The starting design is a 63-residue minibinder that lays two helices against a NusB family protein from Neorickettsia.

Target sequence: MLSKRRIARLLSVEVCYSSYFSDLDQNVLLKKALDLHDVSYMRKYDPTLLDPLLELCFSNLELDAQVIERFLSEDWNINRIDNLKLSILRVAISELRLTGLEQKNLVIDEYVTLSRLFLPMQDSNFINAILDKLAGEIERSPGEK

Starting design: SYLEERLVFLQSFLAYILDIAASVRAADRRDRSARSARRRRGPDEALDDVERALREVRRELRR

Co-folded model of the target and the binder:
């Protein structure tokens, strides 16, 4: 059984991801996600984590995507990343901005574990490596990223 | 098992993607604007990725 905080992270990834192909309001997207999962399971999310995650993700939607894509191109020689991987990275970065970097390893580990539900195994290892480096970039430029 | 839990999750996630895509397609028929061009590539890419993940899980479960 997923914890209330893990459910909040999972829902944040789904809602953030669906915003790439929908102009629906984030509350409408969240309701749709809740309706299509096991009700007793997913409705027990922690709103004290979900609400700020969605607010940060939607407030920084294009800016965070551009930062991550530039980082991948320049530092990893990767010019294309699918929107699902990008969404996982964006929500993880939003949580790092919320909590600060004292819990960096905990947050990174949570999103790597979460990614194994969405992605094949080798992609989860890739997510881990990228989040380690991105957390370092956030430390150097906390205001913008 | 983990594979079975992942299979159930991916099926639910696919249903979510399809529901959102259907809602977008219906809105696009009523309002033909430049916005639909930006949205169409996301659902197709997502469906391919999720279907690939589902095929991999199903193959592992058959072993």
């Amino acid at each position: 059984m997923l914890s209330k905080r893990r459910i909040a992270r999972l829902l944040s990834v789904e809602v953030c991801y669906s915003s790439y192909f929908s102009d629906l309001d984030q509350n409408v997207l969240l309701k749709k996600a809740l309706d299509l999962h096991d009700v007793s399971y997913m409705r027990k999310y922690d709103p004290t984590l979900l609400d700020p995650l969605l607010e940060l993700c939607f407030s920084n939607l294009e800016l965070d995507a551009q930062v991550i894509e530039r980082f991948l191109s320049e530092d990893w020689n990767i010019n294309r990343i699918d929107n699902l991987k990008l969404s996982i990275l964006r929500v993880a970065i939003s949580e790092l901005r919320l909590t600060g970097l004292e819990q960096k390893n905990l947050v990174i580990d949570e999103y790597v574990t979460l990614s194994r539900l969405f992605l094949p195994m080798q992609d989860s290892n890739f997510i881990n490596a990228i989040l380690d480096k991105l957390a370092g970039e956030i430390e150097r430029s906390p205001g913008e990223k | 098992s983990y594979l079975e839990e992942r299979l159930v999750f991916l099926q639910s996630f696919l249903a979510y993607i399809l529901d959102i895509a259907a809602s977008v397609r219906a809105a696009d028929r009523r309002d033909r604007s430049a916005r639909s061009a930006r949205r169409r590539r996301g659902p197709d890419e997502a469906l391919d990725d999720v279907e690939r993940a589902l095929r991999e899980v199903r193959r592992e479960l058959r072993r």

Every structure and binding outcome here is computed, not measured.

Helix 1 makes most of the contacts. Binder Tyr2 and Arg6 hydrogen-bond to the target backbone around Arg116, while binder Phe9 and Phe13 cover a largely hydrophobic surface that includes target Leu10, Leu84 and Phe118. Further along, binder Tyr16 hydrogen-bonds to target Ser18, binder Asp19 forms a salt bridge with target Lys32, and binder Ile20 rests against target Phe21, Leu29 and Lys32. Helix 2 lies beside target Tyr17 and Phe21, and its Arg39 pairs with target Asp23. Each round modifies the baseline, meaning the best design so far, and is judged against it.

## Round 1: F13W and Y16R

In a word, the prediction for F13W with Y16R is worse, and by a wide margin. Binder Phe13 and Tyr16 normally sit against target Phe118 and Ala33, respectively, but the variant cannot be placed reliably. A bulkier ring or a charge in this closely packed stretch could each be responsible.

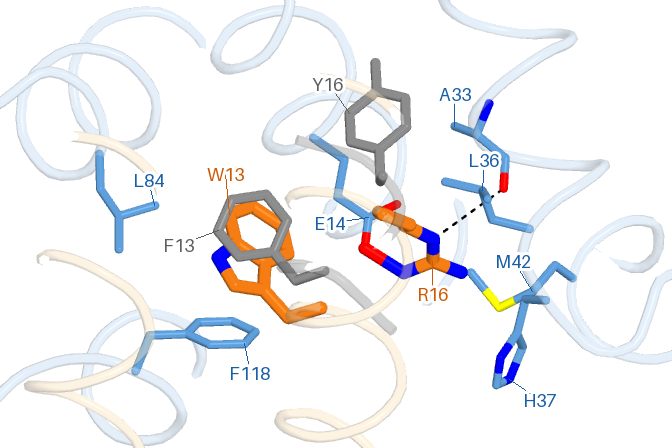
F13W and Y16R, with old side chains gray and new ones orange, near target Glu14, Ala33 and Phe118 in blue. These views use one predicted model apiece and draw its polar contacts as dashes; some don't hold up in repeat predictions, and the text doesn't count them.

## Round 2: L10K and F13H

The L10K and F13H variant shows greatly reduced predicted binding. In the baseline, binder Leu10 only grazes target Leu117 and Phe118, while binder Phe13 covers target Leu84 and Phe118. No dependable pose emerges after the swaps, perhaps because both bring polar groups to an oily patch.

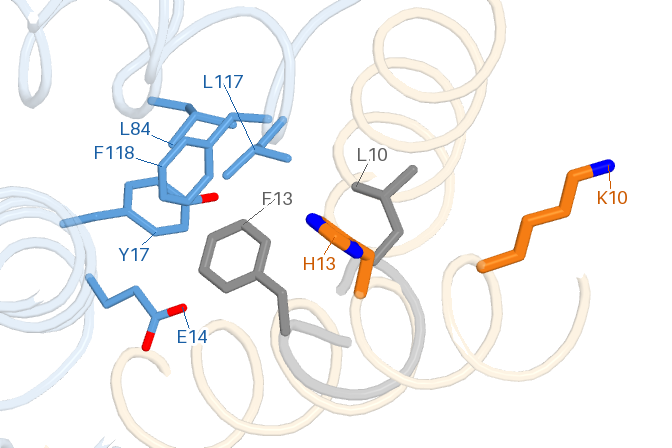
L10K and F13H, laid onto the earlier design's pose, near target Leu84, Leu117 and Phe118.

## Round 3: Y16I and E56D

Were the binder to take on Y16I and E56D, the expected result would be a large loss of binding. Isoleucine lacks the ring and the hydroxyl that binder Tyr16 presents to target Ser18, and aspartate shortens the side chain that meets target Pro120. The variant's placement is too uncertain to show new contacts.

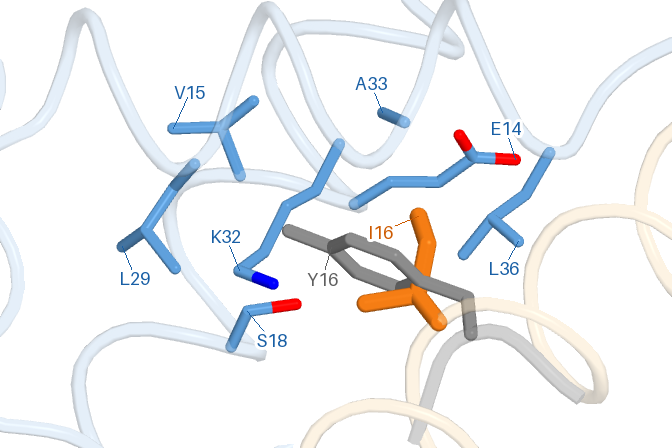
Y16I near target Ser18, Lys32 and Ala33.

## Round 4: S12G

S12G in the binder strengthens predicted binding. Binder Ser12 rests on target His37, whereas glycine only brushes target Leu36 and His37. Elsewhere, binder Phe9 gains contact with target Glu14, and binder Tyr16 loses its hydrogen bond to the backbone of target Leu29. The helix may settle differently, though the contacts do not clearly explain the gain. Gly12 enters the baseline.

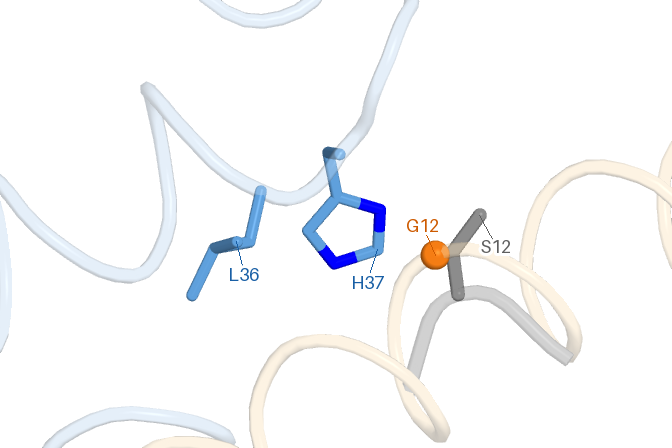
S12G beside target Leu36 and His37.

## Round 5: I20E and V24H

My note on I20E with V24H: it seems to hurt predicted binding badly. Binder Ile20 lies against target Phe21 and Leu29, and binder Val24 against target Ser22, but the variant finds no trustworthy pose. Burying a carboxylate at position 20 is a plausible cost, although the histidine may contribute.

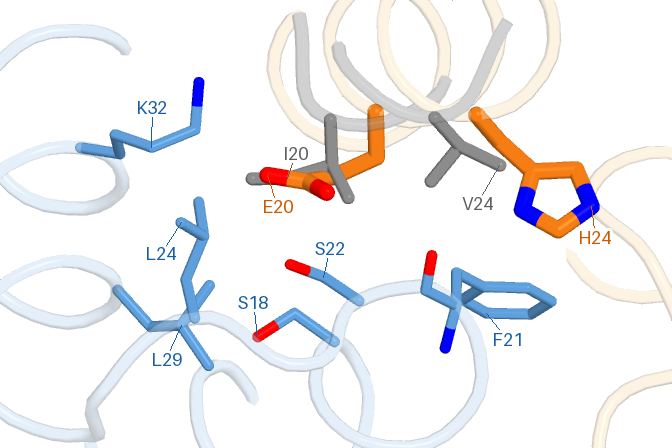
I20E and V24H near target Phe21, Ser22 and Leu29.

## Round 6: I20V and P43Y

If I had to sum up the prediction for I20V with P43Y in a word, it would be better. Binder Val20 keeps target Phe21 and Leu29 but lets go of Lys32, and binder Tyr43 meets target Phe21 as proline did. Binder Glu45 also gains a hydrogen bond to target Asn83. Ring against ring may pack better, but neither swap is tested alone. Both carry forward.

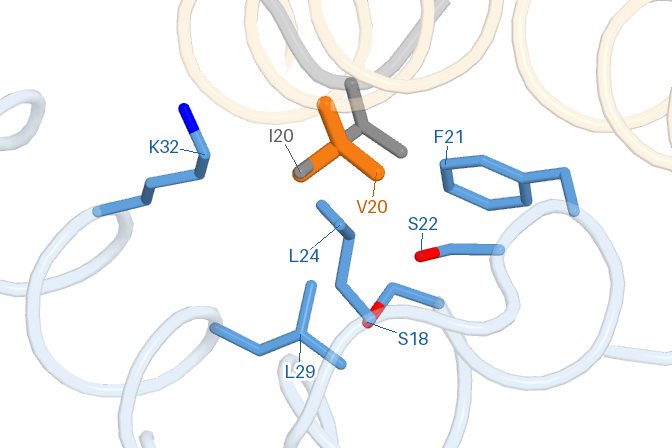
I20V near target Phe21, Leu29 and Lys32.

## Round 7: A15I and D49H

The A15I and D49H variant shows reduced binding in the model. Binder position 15 touches target Leu36 either way. Binder His49 gives up the aspartate's hydrogen bond to target Tyr17, but bonds to target Asp82 and reaches Leu84. Removing a negative charge beside target Asp82 looks favorable, so the contacts explain the decline poorly, though the bond from binder Glu45 to target Asn83 also disappears. The baseline stays.

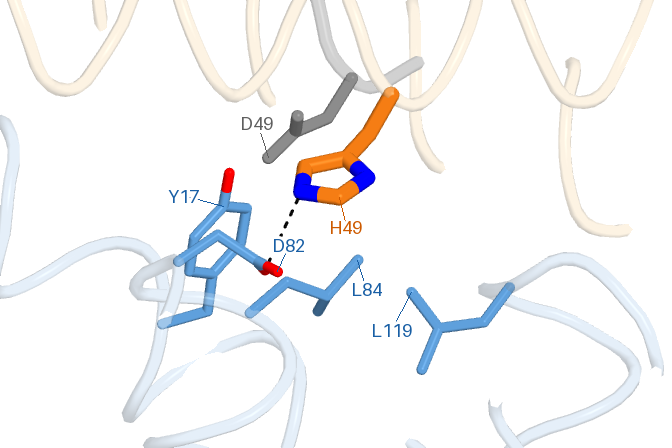
D49H near target Tyr17, Asp82 and Leu84.

## Round 8: R6Q and R39N

Were the binder to adopt R6Q and R39N, predicted binding would stay about the same. Binder Gln6 still hydrogen-bonds to the backbone of target Arg116 and Leu117, though not Leu119. Binder Asn39 trades the salt bridge with target Asp23 for hydrogen bonds to that residue and to the backbone of target Ser22. These neutral bonds apparently suffice here, but neither swap is kept.

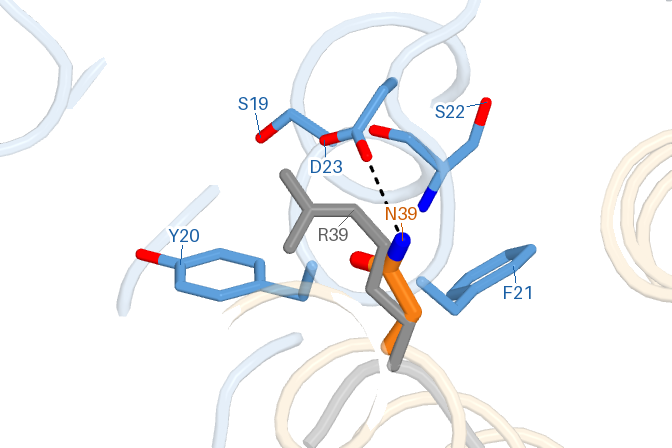
R39N near target Phe21, Ser22 and Asp23.

## Round 9: F13M and V20R

F13M with V20R sharply weakens modelled binding. The binder loses the ring that lay against target Tyr17 and Phe118, and gains a long, charged side chain where valine met target Phe21 and Leu29. Either could disrupt hydrophobic packing, but there is no reliable pose to inspect.

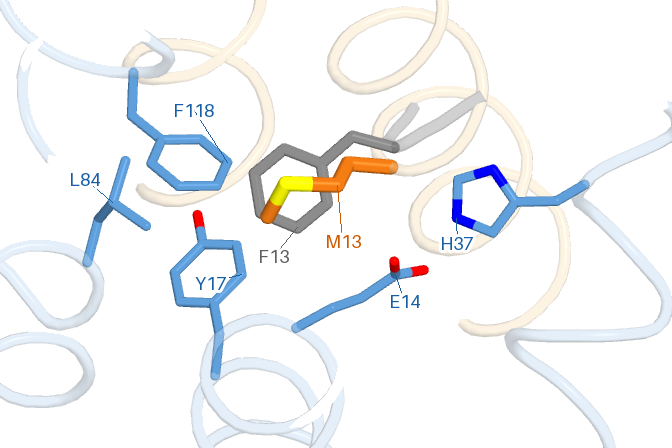
F13M near target Glu14, Tyr17 and Phe118.

## Round 10: Y16Q

My comment on Y16Q: it seems to hurt predicted binding. Binder Gln16 keeps the hydrogen bond to target Ser18 and touches target Ala33 and Leu36, but loses the tyrosine's packing against target Glu14, Leu29 and Lys32. This lone swap suggests that the ring's broad surface matters beyond the hydrogen bond. Tyrosine stays.

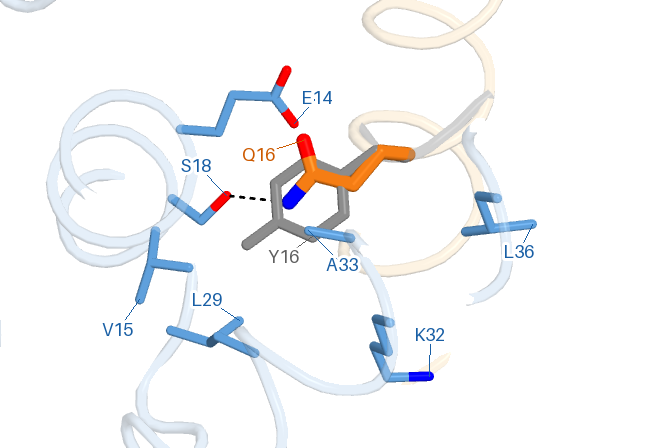
Y16Q near target Ser18, Ala33 and Leu36.

## Round 11: R38F and A46Q

Summed up briefly, the prediction for R38F with A46Q is far worse. Binder Arg38 only skims target Tyr20, and phenylalanine makes no lasting contact. Binder Ala46 fits against target Tyr17 and Phe21, whereas glutamine meets target Tyr17 and Leu84, and several contacts elsewhere fall away. Position 46 may need a small side chain, though the pairing leaves that unproven.

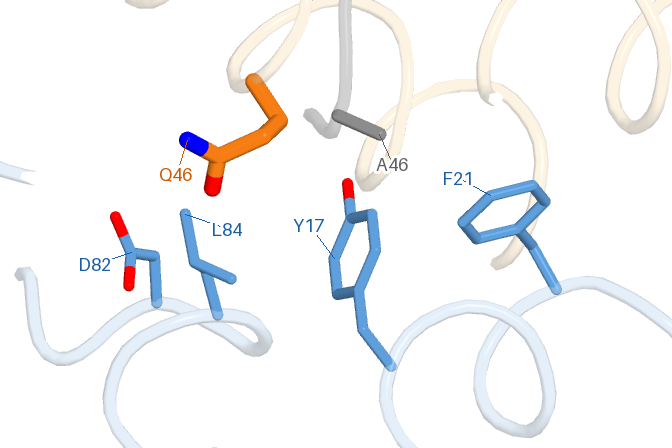
A46Q near target Tyr17, Phe21 and Leu84.

## Round 12: S23D and G42L

The S23D and G42L variant shows improved predicted binding. Binder Asp23 turns a hydrogen bond with target Lys32 into a salt bridge, and binder Leu42 leans on target Phe21, which glycine hardly reached. Charge pairing and extra hydrophobic cover are both plausible contributors, and leucine also favors a helix more than glycine does. Both swaps join the baseline.

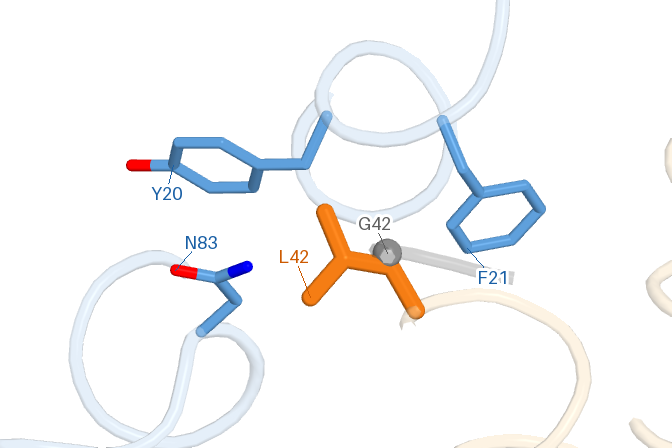
G42L near target Tyr20, Phe21 and Asn83.

## Round 13: E5V and R6I

Were the binder to take on E5V and R6I, the model expects little change in binding. Binder Val5 reaches target Leu2 and Tyr41, where glutamate made only glancing contact with the target. Binder Ile6 touches target Leu2 and Leu117 but forfeits the arginine's hydrogen bonds to the target backbone. New nonpolar contact may offset the lost bonds. The baseline is unchanged.

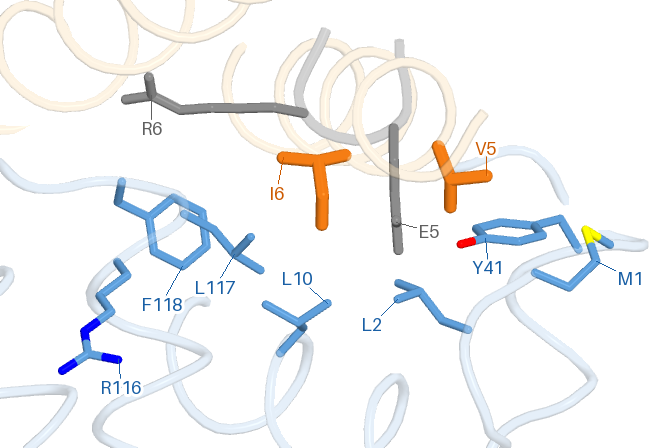
E5V and R6I near target Leu2, Tyr41 and Leu117.

## Round 14: F13W and I17K

F13W with I17K in the binder greatly weakens computed binding. Binder Phe13 nestles among target Glu14, Tyr17, Leu84 and Phe118, and binder Ile17 touches target Phe21. The variant has no well-defined position on the target. Tryptophan may be too large, or lysine too polar for the aromatic surface.

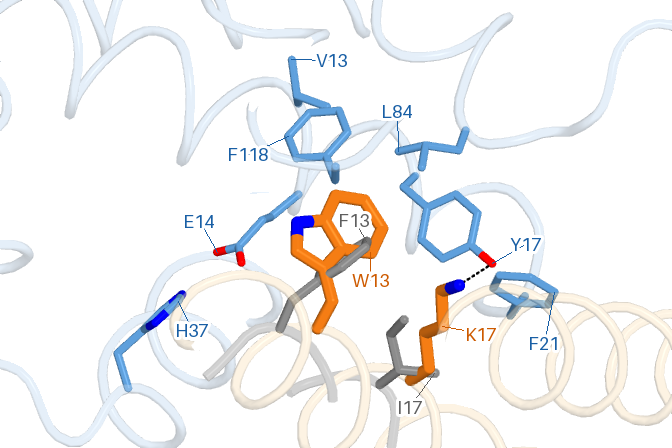
F13W and I17K near target Tyr17, Phe21 and Phe118.

## Round 15: G12S and D19S

My note on G12S with D19S: it seems to help predicted binding. Restored binder Ser12 rests on target His37 and now hydrogen-bonds to the backbone of target Leu36, both of which glycine scarcely touched. Binder Ser19 replaces a salt bridge to target Lys32 with a hydrogen bond, while binder Asp23 keeps its bridge and adds packing against that lysine. One acidic partner may be enough. Since glycine won in round 4, either the preference at position 12 depends on its surroundings or D19S outweighs the reversal. Both swaps carry forward.

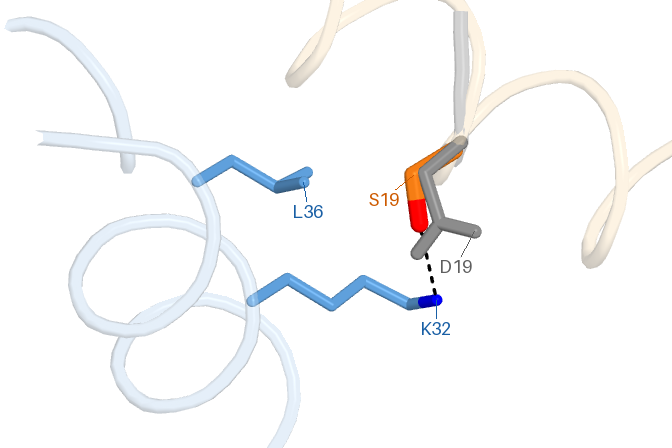
D19S beside target Lys32 and Leu36.

## Round 16: F9Y and Y16F

Put briefly, F9Y with Y16F is predicted to be much worse. Binder Tyr9 keeps the phenylalanine's contacts and adds a hydrogen bond to target Glu14. Binder Phe16 retains ring packing but cannot hydrogen-bond to target Ser18, and binder Phe13 loses contact with target Leu84. Either the added hydroxyl or the missing one could be costly.

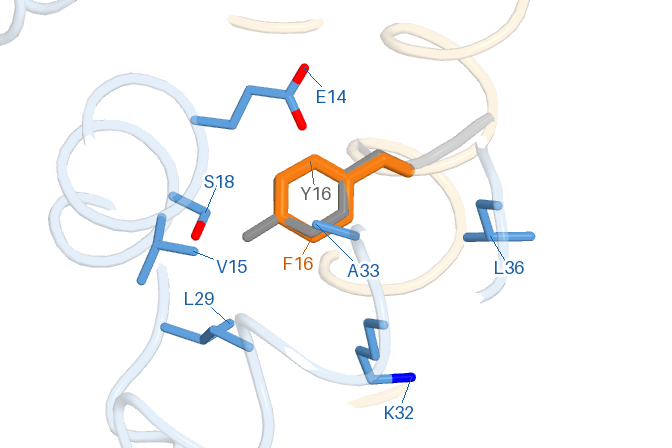
Y16F near target Glu14, Ser18 and Lys32.

## Round 17: F9Y and R39N

The F9Y and R39N variant shows a steep drop in predicted binding. Binder Tyr9 again bonds to target Glu14, and binder Phe13 again leaves target Leu84, hinting that the hydroxyl disturbs nearby packing. Binder Asn39 also reduces the salt bridge with target Asp23 to a hydrogen bond, so the cause remains unresolved.

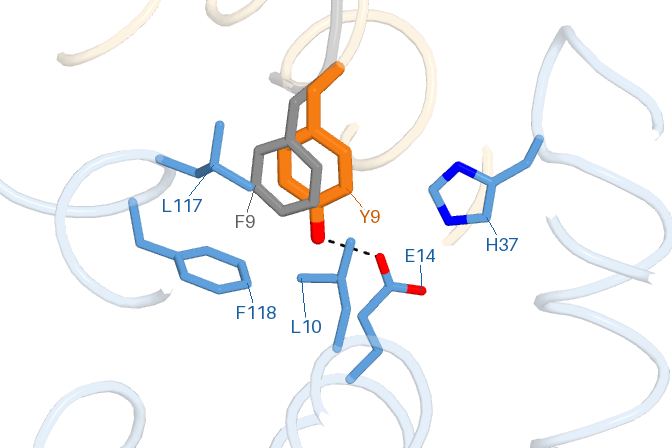
F9Y near target Glu14, His37 and Phe118.

## Round 18: R39K and L42P

Were the binder to adopt R39K and L42P, a large loss of binding would be expected. Binder Lys39 preserves the salt bridge with target Asp23, but binder Pro42 nearly loses touch with target Tyr20 and Phe21, which leucine covered. Proline can also distort a helix, making it the likelier cause, though it is not isolated.

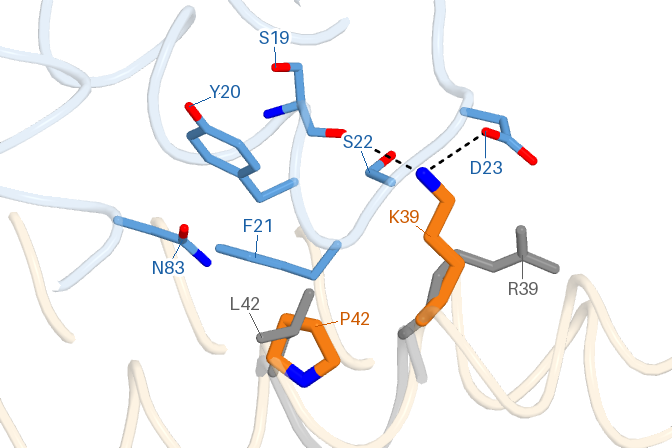
R39K and L42P near target Tyr20, Phe21 and Asp23.

## Round 19: R6Q and R39N

R6Q with R39N in the current binder weakens predicted binding severely. Binder Gln6 keeps the hydrogen bonds to the backbone of target Arg116 and Leu117. Binder Asn39 touches target Phe21 but loses the salt bridge to target Asp23, without the replacement hydrogen bonds seen in round 8. That difference may explain why a pair that was neutral then is costly now.

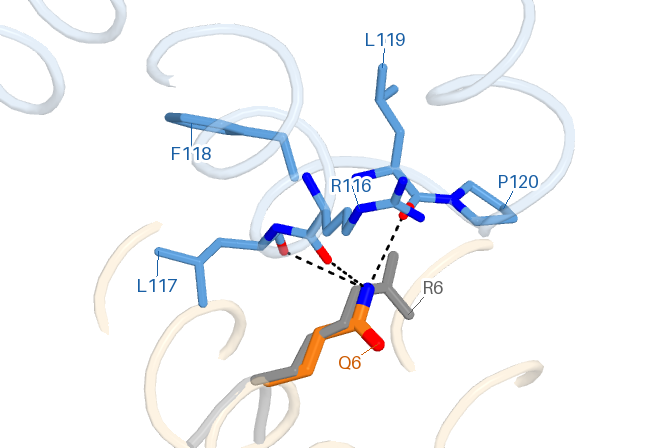
R6Q near target Arg116, Leu117 and Leu119.

## The final design and what the target wants

The best design is the baseline from round 15, predicted to bind far better than the start and with a confidently modelled interface. It carries D19S, I20V, S23D, G42L and P43Y, with position 12 back to serine.

Final sequence: SYLEERLVFLQSFLAYILSVAADVRAADRRDRSARSARRRRLYDEALDDVERALREVRRELRR

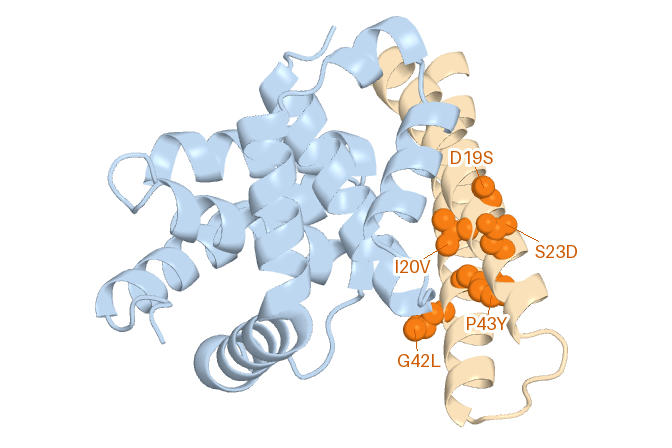
The final complex, with the target pale blue, the binder pale orange and side chains that differ from the start as orange spheres.

The predictions favor an aromatic core on binder helix 1: Phe9 and Phe13 over the patch around target Phe118, and Tyr16 offering both a ring and a hydroxyl at target Ser18. Every variant that alters one of these fares worse, although only Y16Q is tested alone. Around target Phe21, they favor hydrophobic cover from binder Ile17, Val20, Leu42 and Tyr43, with a small Ala46 alongside.

At the edges, the favored design pairs binder Asp23 and Ser19 with target Lys32, and binder Arg35 and Arg39 with target Asp23. Binder Arg6 hydrogen-bonds to the target backbone around Arg116, though this end tolerates other chemistry in some combinations.

The predictions argue against charges at binder positions 10, 16, 17 and 20, tyrosine at 9, proline at 42 and bulk at 46, all inferred from paired swaps. They also favor rechecking a swap whenever the baseline changes, since the same change can be harmless in one setting and costly in another.